# Redesigning a minibinder for an SCP2 domain-containing protein

The target is an SCP2 domain-containing protein from Betaproteobacteria.

Target sequence: MNAFPELPWFRAYAAALEKDADFRANCRWFRGRVAFRVDGQACTVAFDDGMVTGVEEGMQGAEYVLSAPRSCWDRLLHADITLLRLYRAGELDIRGRNTEIMKNWKALFWIAEGMKLVAGSGRKD

Starting minibinder: MSEREREFRRSVEYHPFLTAFAEENGATPAEIDRIVELMIRILIHGDDEAQAELNALLDRLEARAEAAR

Here is the predicted structure of the unmutated complex.
């Protein structure tokens, strides 16, 4: 089992996204580097044409930064709650250029939903 | 209207990035309404034409604001 938010977890995340039809359908045009910041720790996932092209520790070159405490991420991963609900509640922060966030709002939603694919590694996926 | 559609619509109508964008670029109420309509079509219907139109509209509004400054 790969431990969130360690680098191997995000490599498993990338592999899961590549096989997910909903992600492919909704994010096929997305290009950018998305950092996932969990308290004082971060990994960045790079996308091109909706495909993951890189997974790295840290926030280098991140165009979008999703930031929250670990407990908030645990809710996103394991509960029936969405990025949108957590953002509106003020528990998760989204940083980036306003124009680019608006253009890619749908993609950011599905990028976060895709994390649930890995979190279901327990008894039922 | 499904629960997901309702969630998406609300996320667009009270979108803090839209408010910030409109202030920065002087978007009119009509332009704001158009942005909202396009974002909802993209989010709910996967409308590629709406996506292209949104991208062009946002770029045009930024360019207009830059020229005015």
């Amino acid at each position: 089992m790969n431990a969130f938010p360690e680098l191997p977890w995000f490599r498993a995340y990338a592999a899961a996204l590549e096989k997910d039809a909903d992600f492919r359908a909704n994010c096929r045009w997305f290009r950018g580097r998305v950092a996932f910041r969990v308290d004082g720790q971060a990994c960045t996932v790079a996308f091109d044409d909706g495909m993951v092209t890189g997974v790295e520790e840290g926030m280098q070159g991140a165009e979008y930064v999703l930031s929250a405490p670990r407990s908030c991420w645990d809710r996103l991963l394991h509960a029936d709650i969405t990025l949108l609900r957590l953002y509106r509640a003020g528990e998760l922060d989204i940083r980036g250029r306003n124009t680019e966030i608006m253009k890619n709002w749908k993609a950011l939603f599905w990028i976060a939903e895709g994390m649930k694919l890995v979190a279901g590694s327990g008894r039922k996926d | 209207m499904s629960e997901r559609e309702r969630e998406f619509r609300r996320s667009v109508e009270y979108h803090p990035f839209l408010t910030a964008f409109a202030e920065e670029n002087g978007a009119t109420p009509a332009e704001i309404d158009r942005i909202v309509e396009l974002m909802i079509r993209i989010l709910i219907h996967g409308d590629d034409e709406a996506q292209a139109e949104l991208n062009a509209l946002l770029d045009r509004l930024e360019a207009r604001a830059e020229a005015a400054r």

The structures here are all computed, so every effect on binding is a prediction, not a measurement.

## E7K and L18F

Problem: In binder helix 1, Glu7 hydrogen-bonds to target Thr82 and touches Leu84. In helix 2, Leu18 rests against target Met102. What do E7K and L18F do?

Solution: The candidate is predicted to bind far worse than its parent, the best design so far, which stays until something beats it. Lys7 forms salt bridges with target Asp80 and Glu113 but nears the like-charged Lys116, while Phe18 adds target Trp105. The binder shifts and loses packing against target Leu84, which may outweigh those gains.

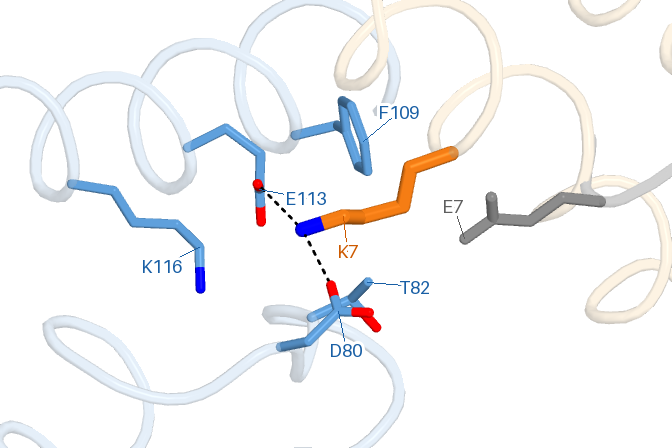
E7K near target Asp80, Thr82, Glu113 and Lys116, with the old binder overlaid on the new pose: old side chain gray, new orange, target residues blue. The close-ups each come from a single predicted structure, whose polar contacts are dashed; some don't hold up in repeat predictions, and the text doesn't count them.

## S11F and D48R

Problem: Ser11 in helix 1 touches target Leu84 and hydrogen-bonds to Trp105. Asp48 in helix 4 forms a salt bridge with target Arg28. How do S11F and D48R fare?

Solution: They are expected to hurt. Phe11 touches both of serine's partners but cannot make its hydrogen bond, and Arg48 turns attraction into repulsion. Either could be responsible.

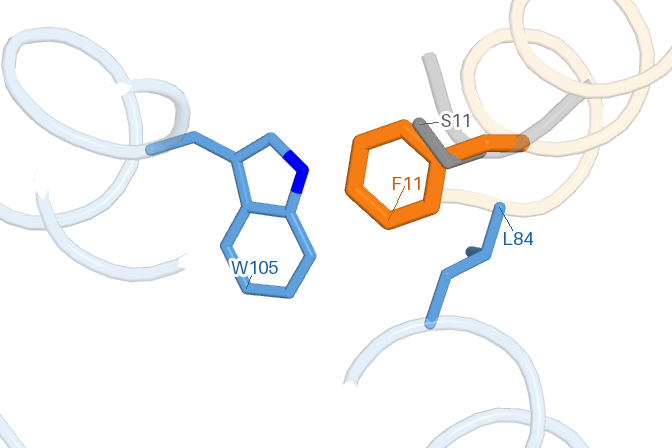
S11F beside target Leu84 and Trp105.

## R4W and R10Q

Problem: In helix 1, Arg4 has no steady partner, and Arg10 sits near the target's equally positive Arg88. What follows from R4W and R10Q?

Solution: Predicted binding is about the same, and the parent stays. Trp4 lies against target Phe109 and Trp110, and Gln10 removes the repulsion. The contacts do not explain why this brings no gain.

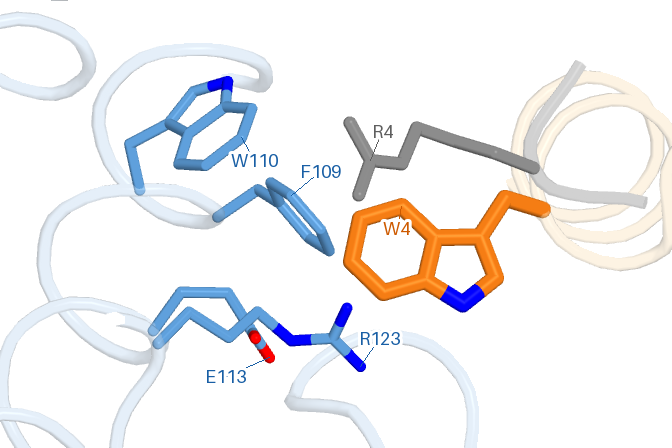
R4W with target Phe109 and Trp110.

## L58S and E62Q

Problem: In helix 4, Leu58 nestles against target Thr99, Met102 and Lys103, while Glu62 pairs with target Arg97 and hydrogen-bonds to Thr99. What happens with L58S and E62Q?

Solution: They are predicted to weaken binding greatly. Ser58 hardly reaches the target, and Gln62 keeps the hydrogen bond but loses the salt bridge. This helix probably relies on nonpolar bulk, negative charge or both.

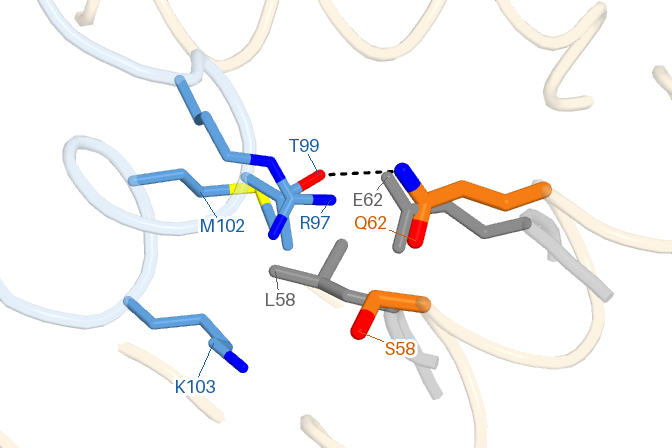
L58S and E62Q facing target Arg97, Thr99, Met102 and Lys103.

## Y14W and F21L

Problem: Tyr14, in a binder loop, grazes target Arg88, and Phe21 in helix 2 leans on target Met102. How do Y14W and F21L compare?

Solution: This candidate is inferior by the score. Trp14 meets target Trp105, and Leu21 touches target Asn98, Ile101 and Met102. However, the binder moves, and helix 1 loses contacts with target Thr82 and Leu84, a plausible cost.

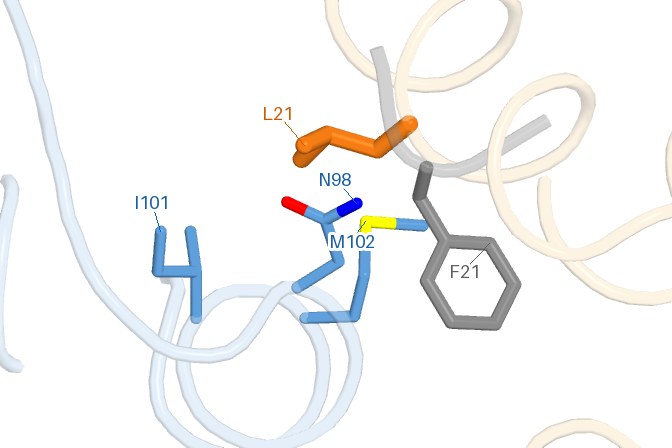
F21L near target Asn98, Ile101 and Met102, with the old binder overlaid on the new pose.

## Y14D and P16K

Problem: Binder Tyr14 only brushes target Arg88, while Pro16, at the start of helix 2, rests on target Tyr87. What do Y14D and P16K bring?

Solution: The candidate is predicted to bind better and becomes the parent. Asp14 forms a salt bridge with target Arg88. Lys16 keeps the Tyr87 contact and pairs with target Asp93. Complementary charges probably help, though neither replacement is tested alone.

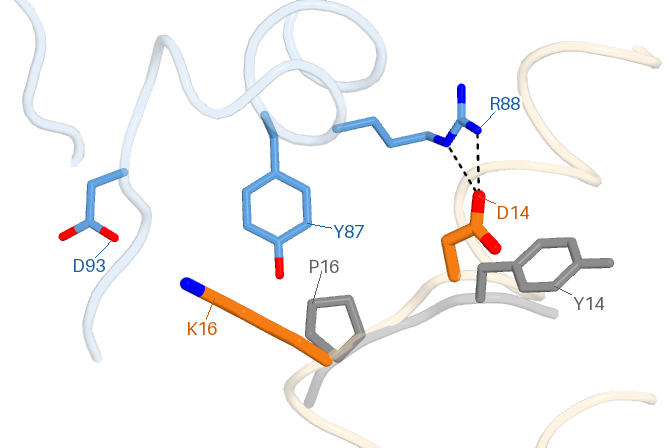
Y14D and P16K with target Tyr87, Arg88 and Asp93.

## L18M and L54S

Problem: Binder Leu18 touches target Met102, and Leu54 in helix 4 skims target Met102 and Lys103. What comes of L18M and L54S?

Solution: Binding is predicted to be far worse, and the binder cannot be placed reliably. These leucines may support the binder's own fold, a job that small, polar serine would do poorly.

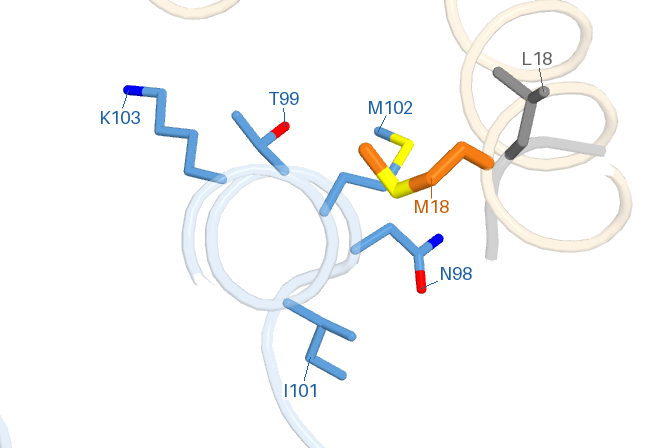
L18M overlaid on the parent's pose, near target Ile101 and Met102.

## F8L and F17L

Problem: Phe8 in helix 1 touches target Leu84 and Phe109. Phe17 in helix 2 spans target Tyr87, Ile94, Asn98 and Ile101. What is the effect of F8L and F17L?

Solution: The pair is predicted to weaken binding. Leu8 retains only Phe109, and Leu17 only Ile101. Leucine is still hydrophobic but apparently lacks the rings' reach.

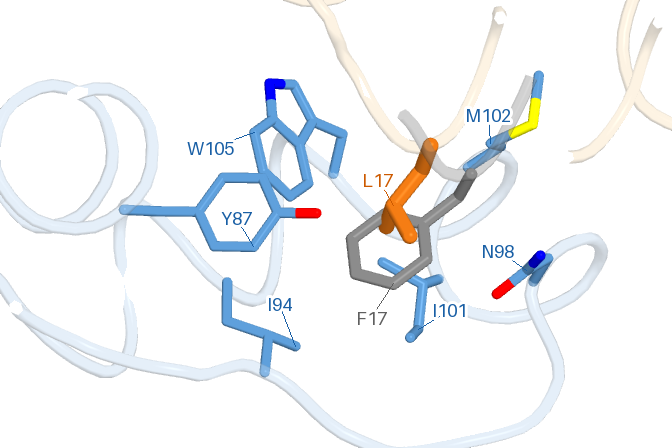
F17L among target Tyr87, Ile94, Asn98 and Ile101.

## L18F and L54F

Problem: Binder Leu18 sits on target Met102, with Leu54 at the fringe of the interface. How do L18F and L54F perform?

Solution: They are expected to hurt badly. Phe18 adds target Trp105, Phe54 stays marginal, and helix 1 loses contacts with target Thr82, Leu84 and Phe109. Both Phe18 candidates disturb that helix, suggesting the ring crowds its surroundings.

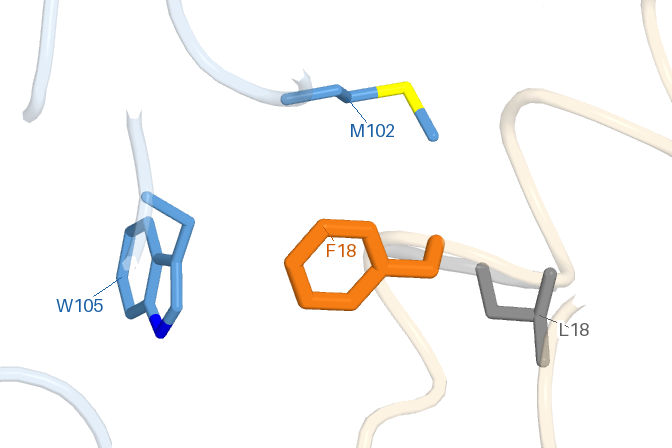
L18F beside target Met102 and Trp105, with the old binder overlaid on the new pose.

## R10E and S11V

Problem: Binder Arg10 lies against target Arg88, and Ser11 touches target Leu84 while hydrogen-bonding to Trp105. What do R10E and S11V change?

Solution: The candidate is far inferior by the score. Glu10 gains a salt bridge with Arg88, but Val11 touches only Leu84. Like phenylalanine earlier, valine lacks a hydroxyl, which points to the lost Trp105 bond.

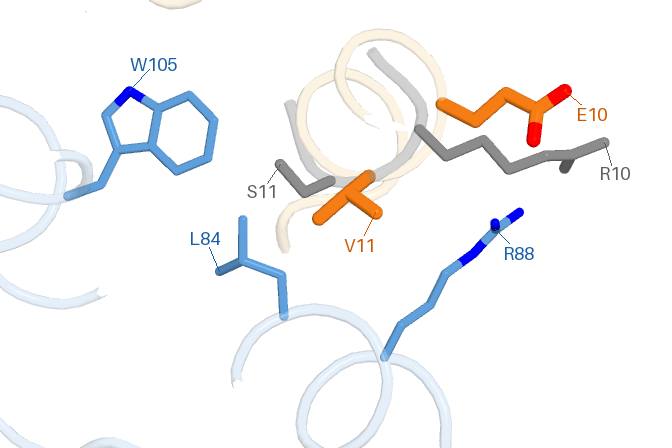
R10E and S11V with target Leu84, Arg88 and Trp105.

## H15F and F17I

Problem: His15 in the binder's loop contacts target Trp105, and Phe17 covers the patch around target Tyr87 and Ile101. Where do H15F and F17I lead?

Solution: Much weaker binding is predicted, with no dependable arrangement of the complex. Losing histidine's polarity or putting branched isoleucine in place of a flat ring could matter, but there are no contacts to judge by.

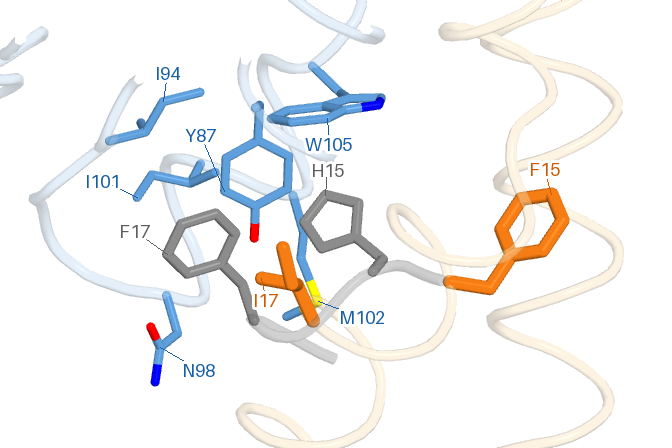
H15F and F17I overlaid on the parent's pose, near target Tyr87, Ile101 and Trp105.

## E7L and L18Q

Problem: Binder Glu7 hydrogen-bonds to target Thr82 and touches Arg85, while Leu18 meets target Met102. What about E7L with L18Q?

Solution: This candidate is predicted to bind far worse, and its placement is uncertain. Leucine's side chain cannot hydrogen-bond, and polar glutamine is a poor match for methionine, so both may contribute.

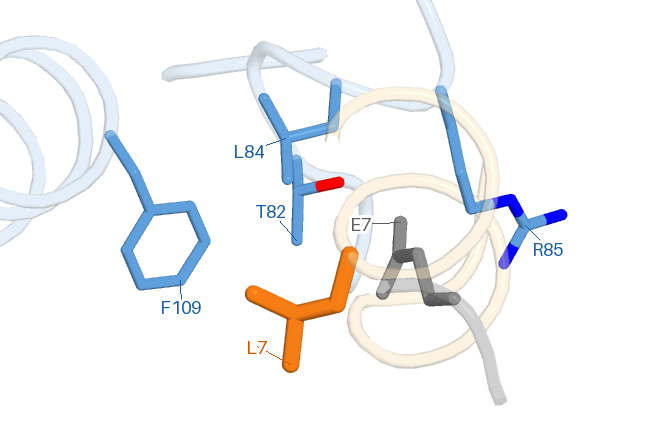
E7L overlaid on the parent's pose, near target Thr82 and Arg85.

## F17W and A20L

Problem: In helix 2, Phe17 contacts target Tyr87, Ile94, Asn98 and Ile101, and Ala20 just reaches Asn98. How do F17W and A20L fare?

Solution: They are expected to hurt. Trp17 keeps only Asn98 and Ile101, and Leu20 gains nothing. The larger ring probably fits this patch less well.

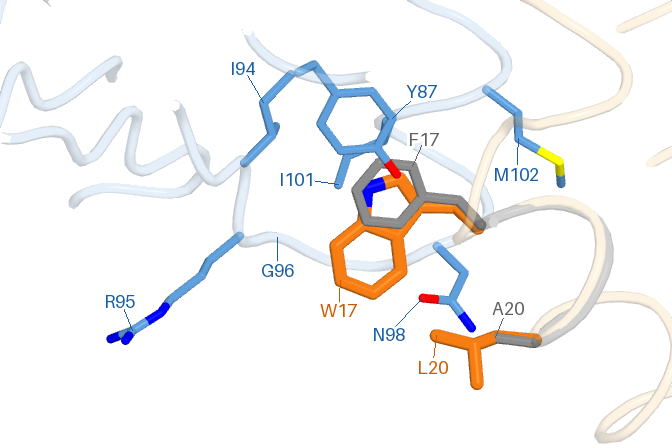
F17W and A20L with target Tyr87, Ile94, Asn98 and Ile101.

## F17T and A52R

Problem: Binder Phe17 occupies that same patch, whereas Ala52 in helix 4 has no steady target partner. What results from F17T and A52R?

Solution: The pair is predicted to strengthen binding, and this candidate becomes the parent. Thr17 hydrogen-bonds to target Tyr87 through both backbone and side chain, still touching Asn98 and Ile101. Binder Lys16 gains a bond to Tyr87's backbone.

Leucine and tryptophan at position 17 both lost Tyr87, so engaging it may matter more than size. Arg52 makes no steady contact, but an indirect contribution remains possible.

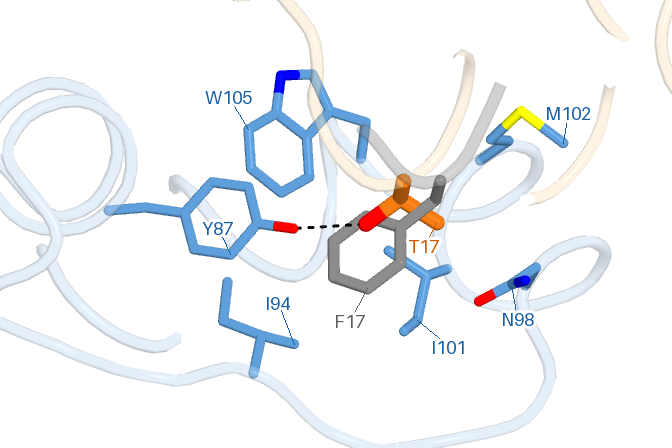
F17T among target Tyr87, Asn98 and Ile101.

## Q51T and L54A

Problem: In helix 4, Gln51 hydrogen-bonds to the backbone of target Lys103, and Leu54 grazes target Met102 and Lys103. What do Q51T and L54A do?

Solution: The result is far inferior by the score, with no trustworthy pose. Threonine may be too short for the bond, and alanine may leave a gap within the binder.

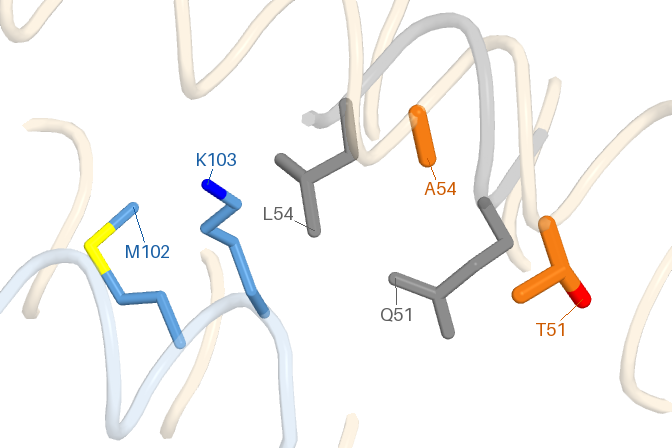
Q51T and L54A overlaid on the parent's pose, near target Met102 and Lys103.

## E24N and D59W

Problem: Glu24 in helix 2 hydrogen-bonds to target Asn98, and Asp59 in helix 4 pairs with target Lys103. How do E24N and D59W compare?

Solution: They are predicted to weaken binding sharply. Neither new residue holds a steady contact, and binder Lys16 loses its bond to target Tyr87. The two acids plausibly help hold their helices against the target.

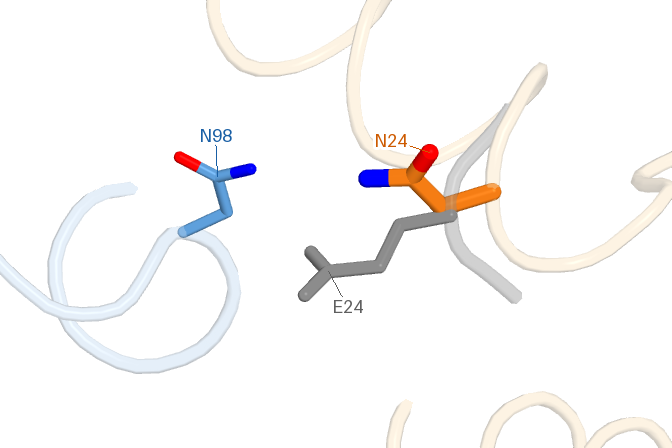
E24N beside target Asn98.

## F8L and K16Y

Problem: Binder Phe8 touches target Leu84 and Phe109, while Lys16 lies along target Tyr87 and bonds to its backbone. What follows from F8L and K16Y?

Solution: The candidate is predicted to bind much worse. Leu8 keeps both partners this time, and Tyr16 touches Tyr87 without the hydrogen bond. That loss is a likely cause, although the smaller Leu8 may share the blame.

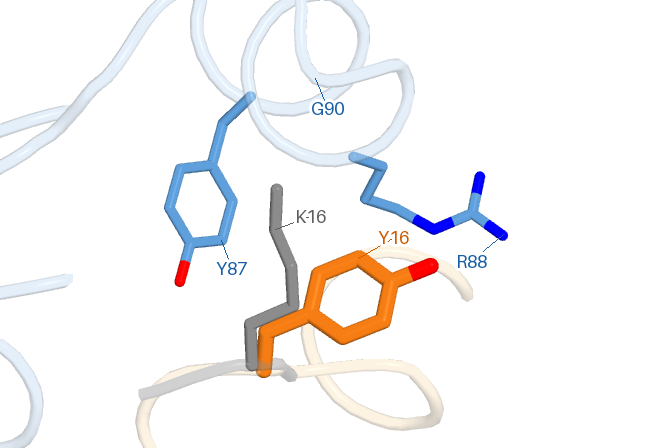
K16Y with target Tyr87, Arg88 and Gly90.

## R10A and V36K

Problem: Binder Arg10 rests against target Arg88, and Val36 in helix 3 has no steady target contact. What happens with R10A and V36K?

Solution: Predicted binding is essentially unchanged, so the parent stays. Ala10 scarcely reaches Arg88, and Lys36 finds no partner. As with R10Q, the arginine appears dispensable.

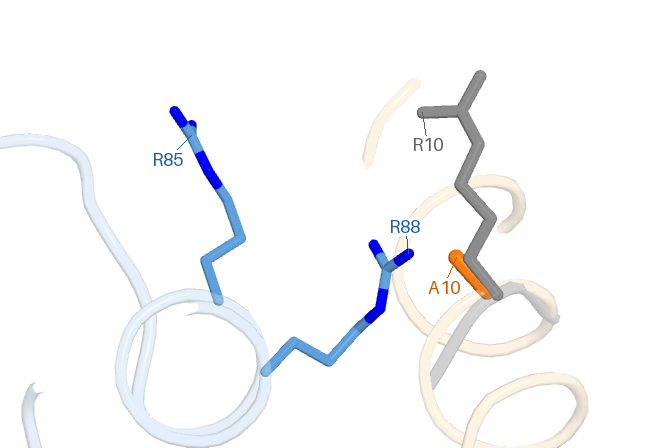
R10A near target Arg85 and Arg88.

## E7L and K16F

Problem: Binder Glu7 hydrogen-bonds to target Thr82, and Lys16 to the backbone of target Tyr87. What is the effect of E7L and K16F?

Solution: They are expected to hurt severely, and no reliable pose emerges. Neither new side chain can hydrogen-bond, which may remove two anchors at once.

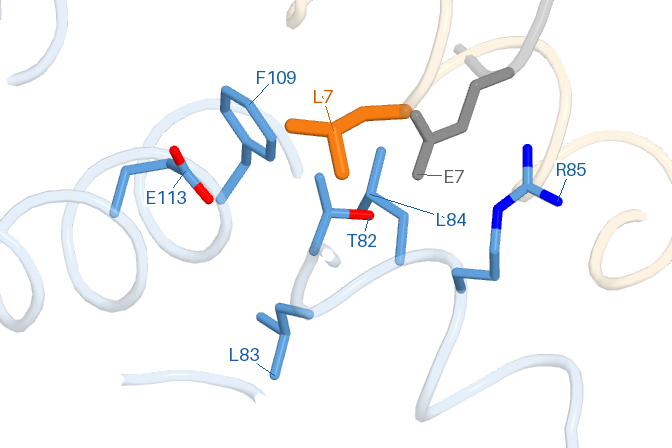
E7L overlaid on the parent's pose, near target Thr82, Leu84 and Arg85.

## The design with Y14D, P16K, F17T and A52R

The best design carries these four replacements and is predicted, with a confidently modelled interface, to bind far better than the start.

Final sequence: MSEREREFRRSVEDHKTLTAFAEENGATPAEIDRIVELMIRILIHGDDEAQRELNALLDRLEARAEAAR

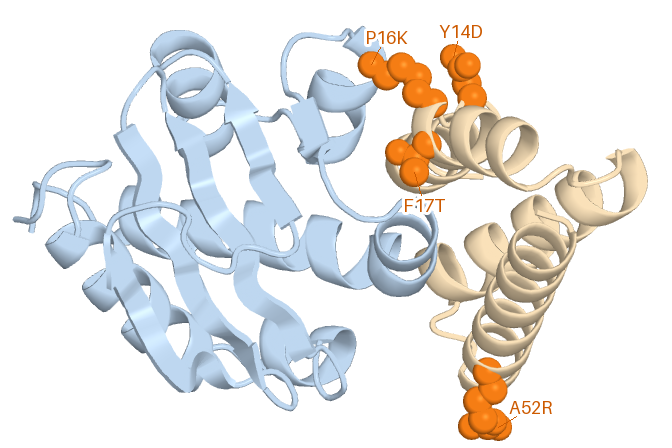
The final complex, with the target pale blue, the binder pale orange and the side chains changed from the start as orange spheres.

## What this target wants

Because replacements come in pairs, preferences at single positions are inferences. Around target Tyr87 and Arg88, the predictions favor polar partners: an acid at binder position 14, lysine at 16 and a small hydrogen-bonding threonine at 17. In helix 1, they favor Glu7 for target Thr82, aromatic Phe8 for target Leu84 and Phe109, and the Ser11 hydroxyl for target Trp105.

Binder Leu18, Phe21, Met39 and Leu58 surround target Met102 with nonpolar side chains, while His15 touches target Trp105. Polar links complete the interface, joining binder Glu24 to target Asn98, Gln51 and Asp59 to target Lys103, and Glu62 to target Arg97. Positions 4, 10 and 36 appear tolerant.

The predictions disfavor trading hydrogen-bonding or charge-paired side chains for hydrophobic ones, placing a positive charge beside target Arg28, and replacing binder Leu18 or Leu54, even though the latter hardly meets the target.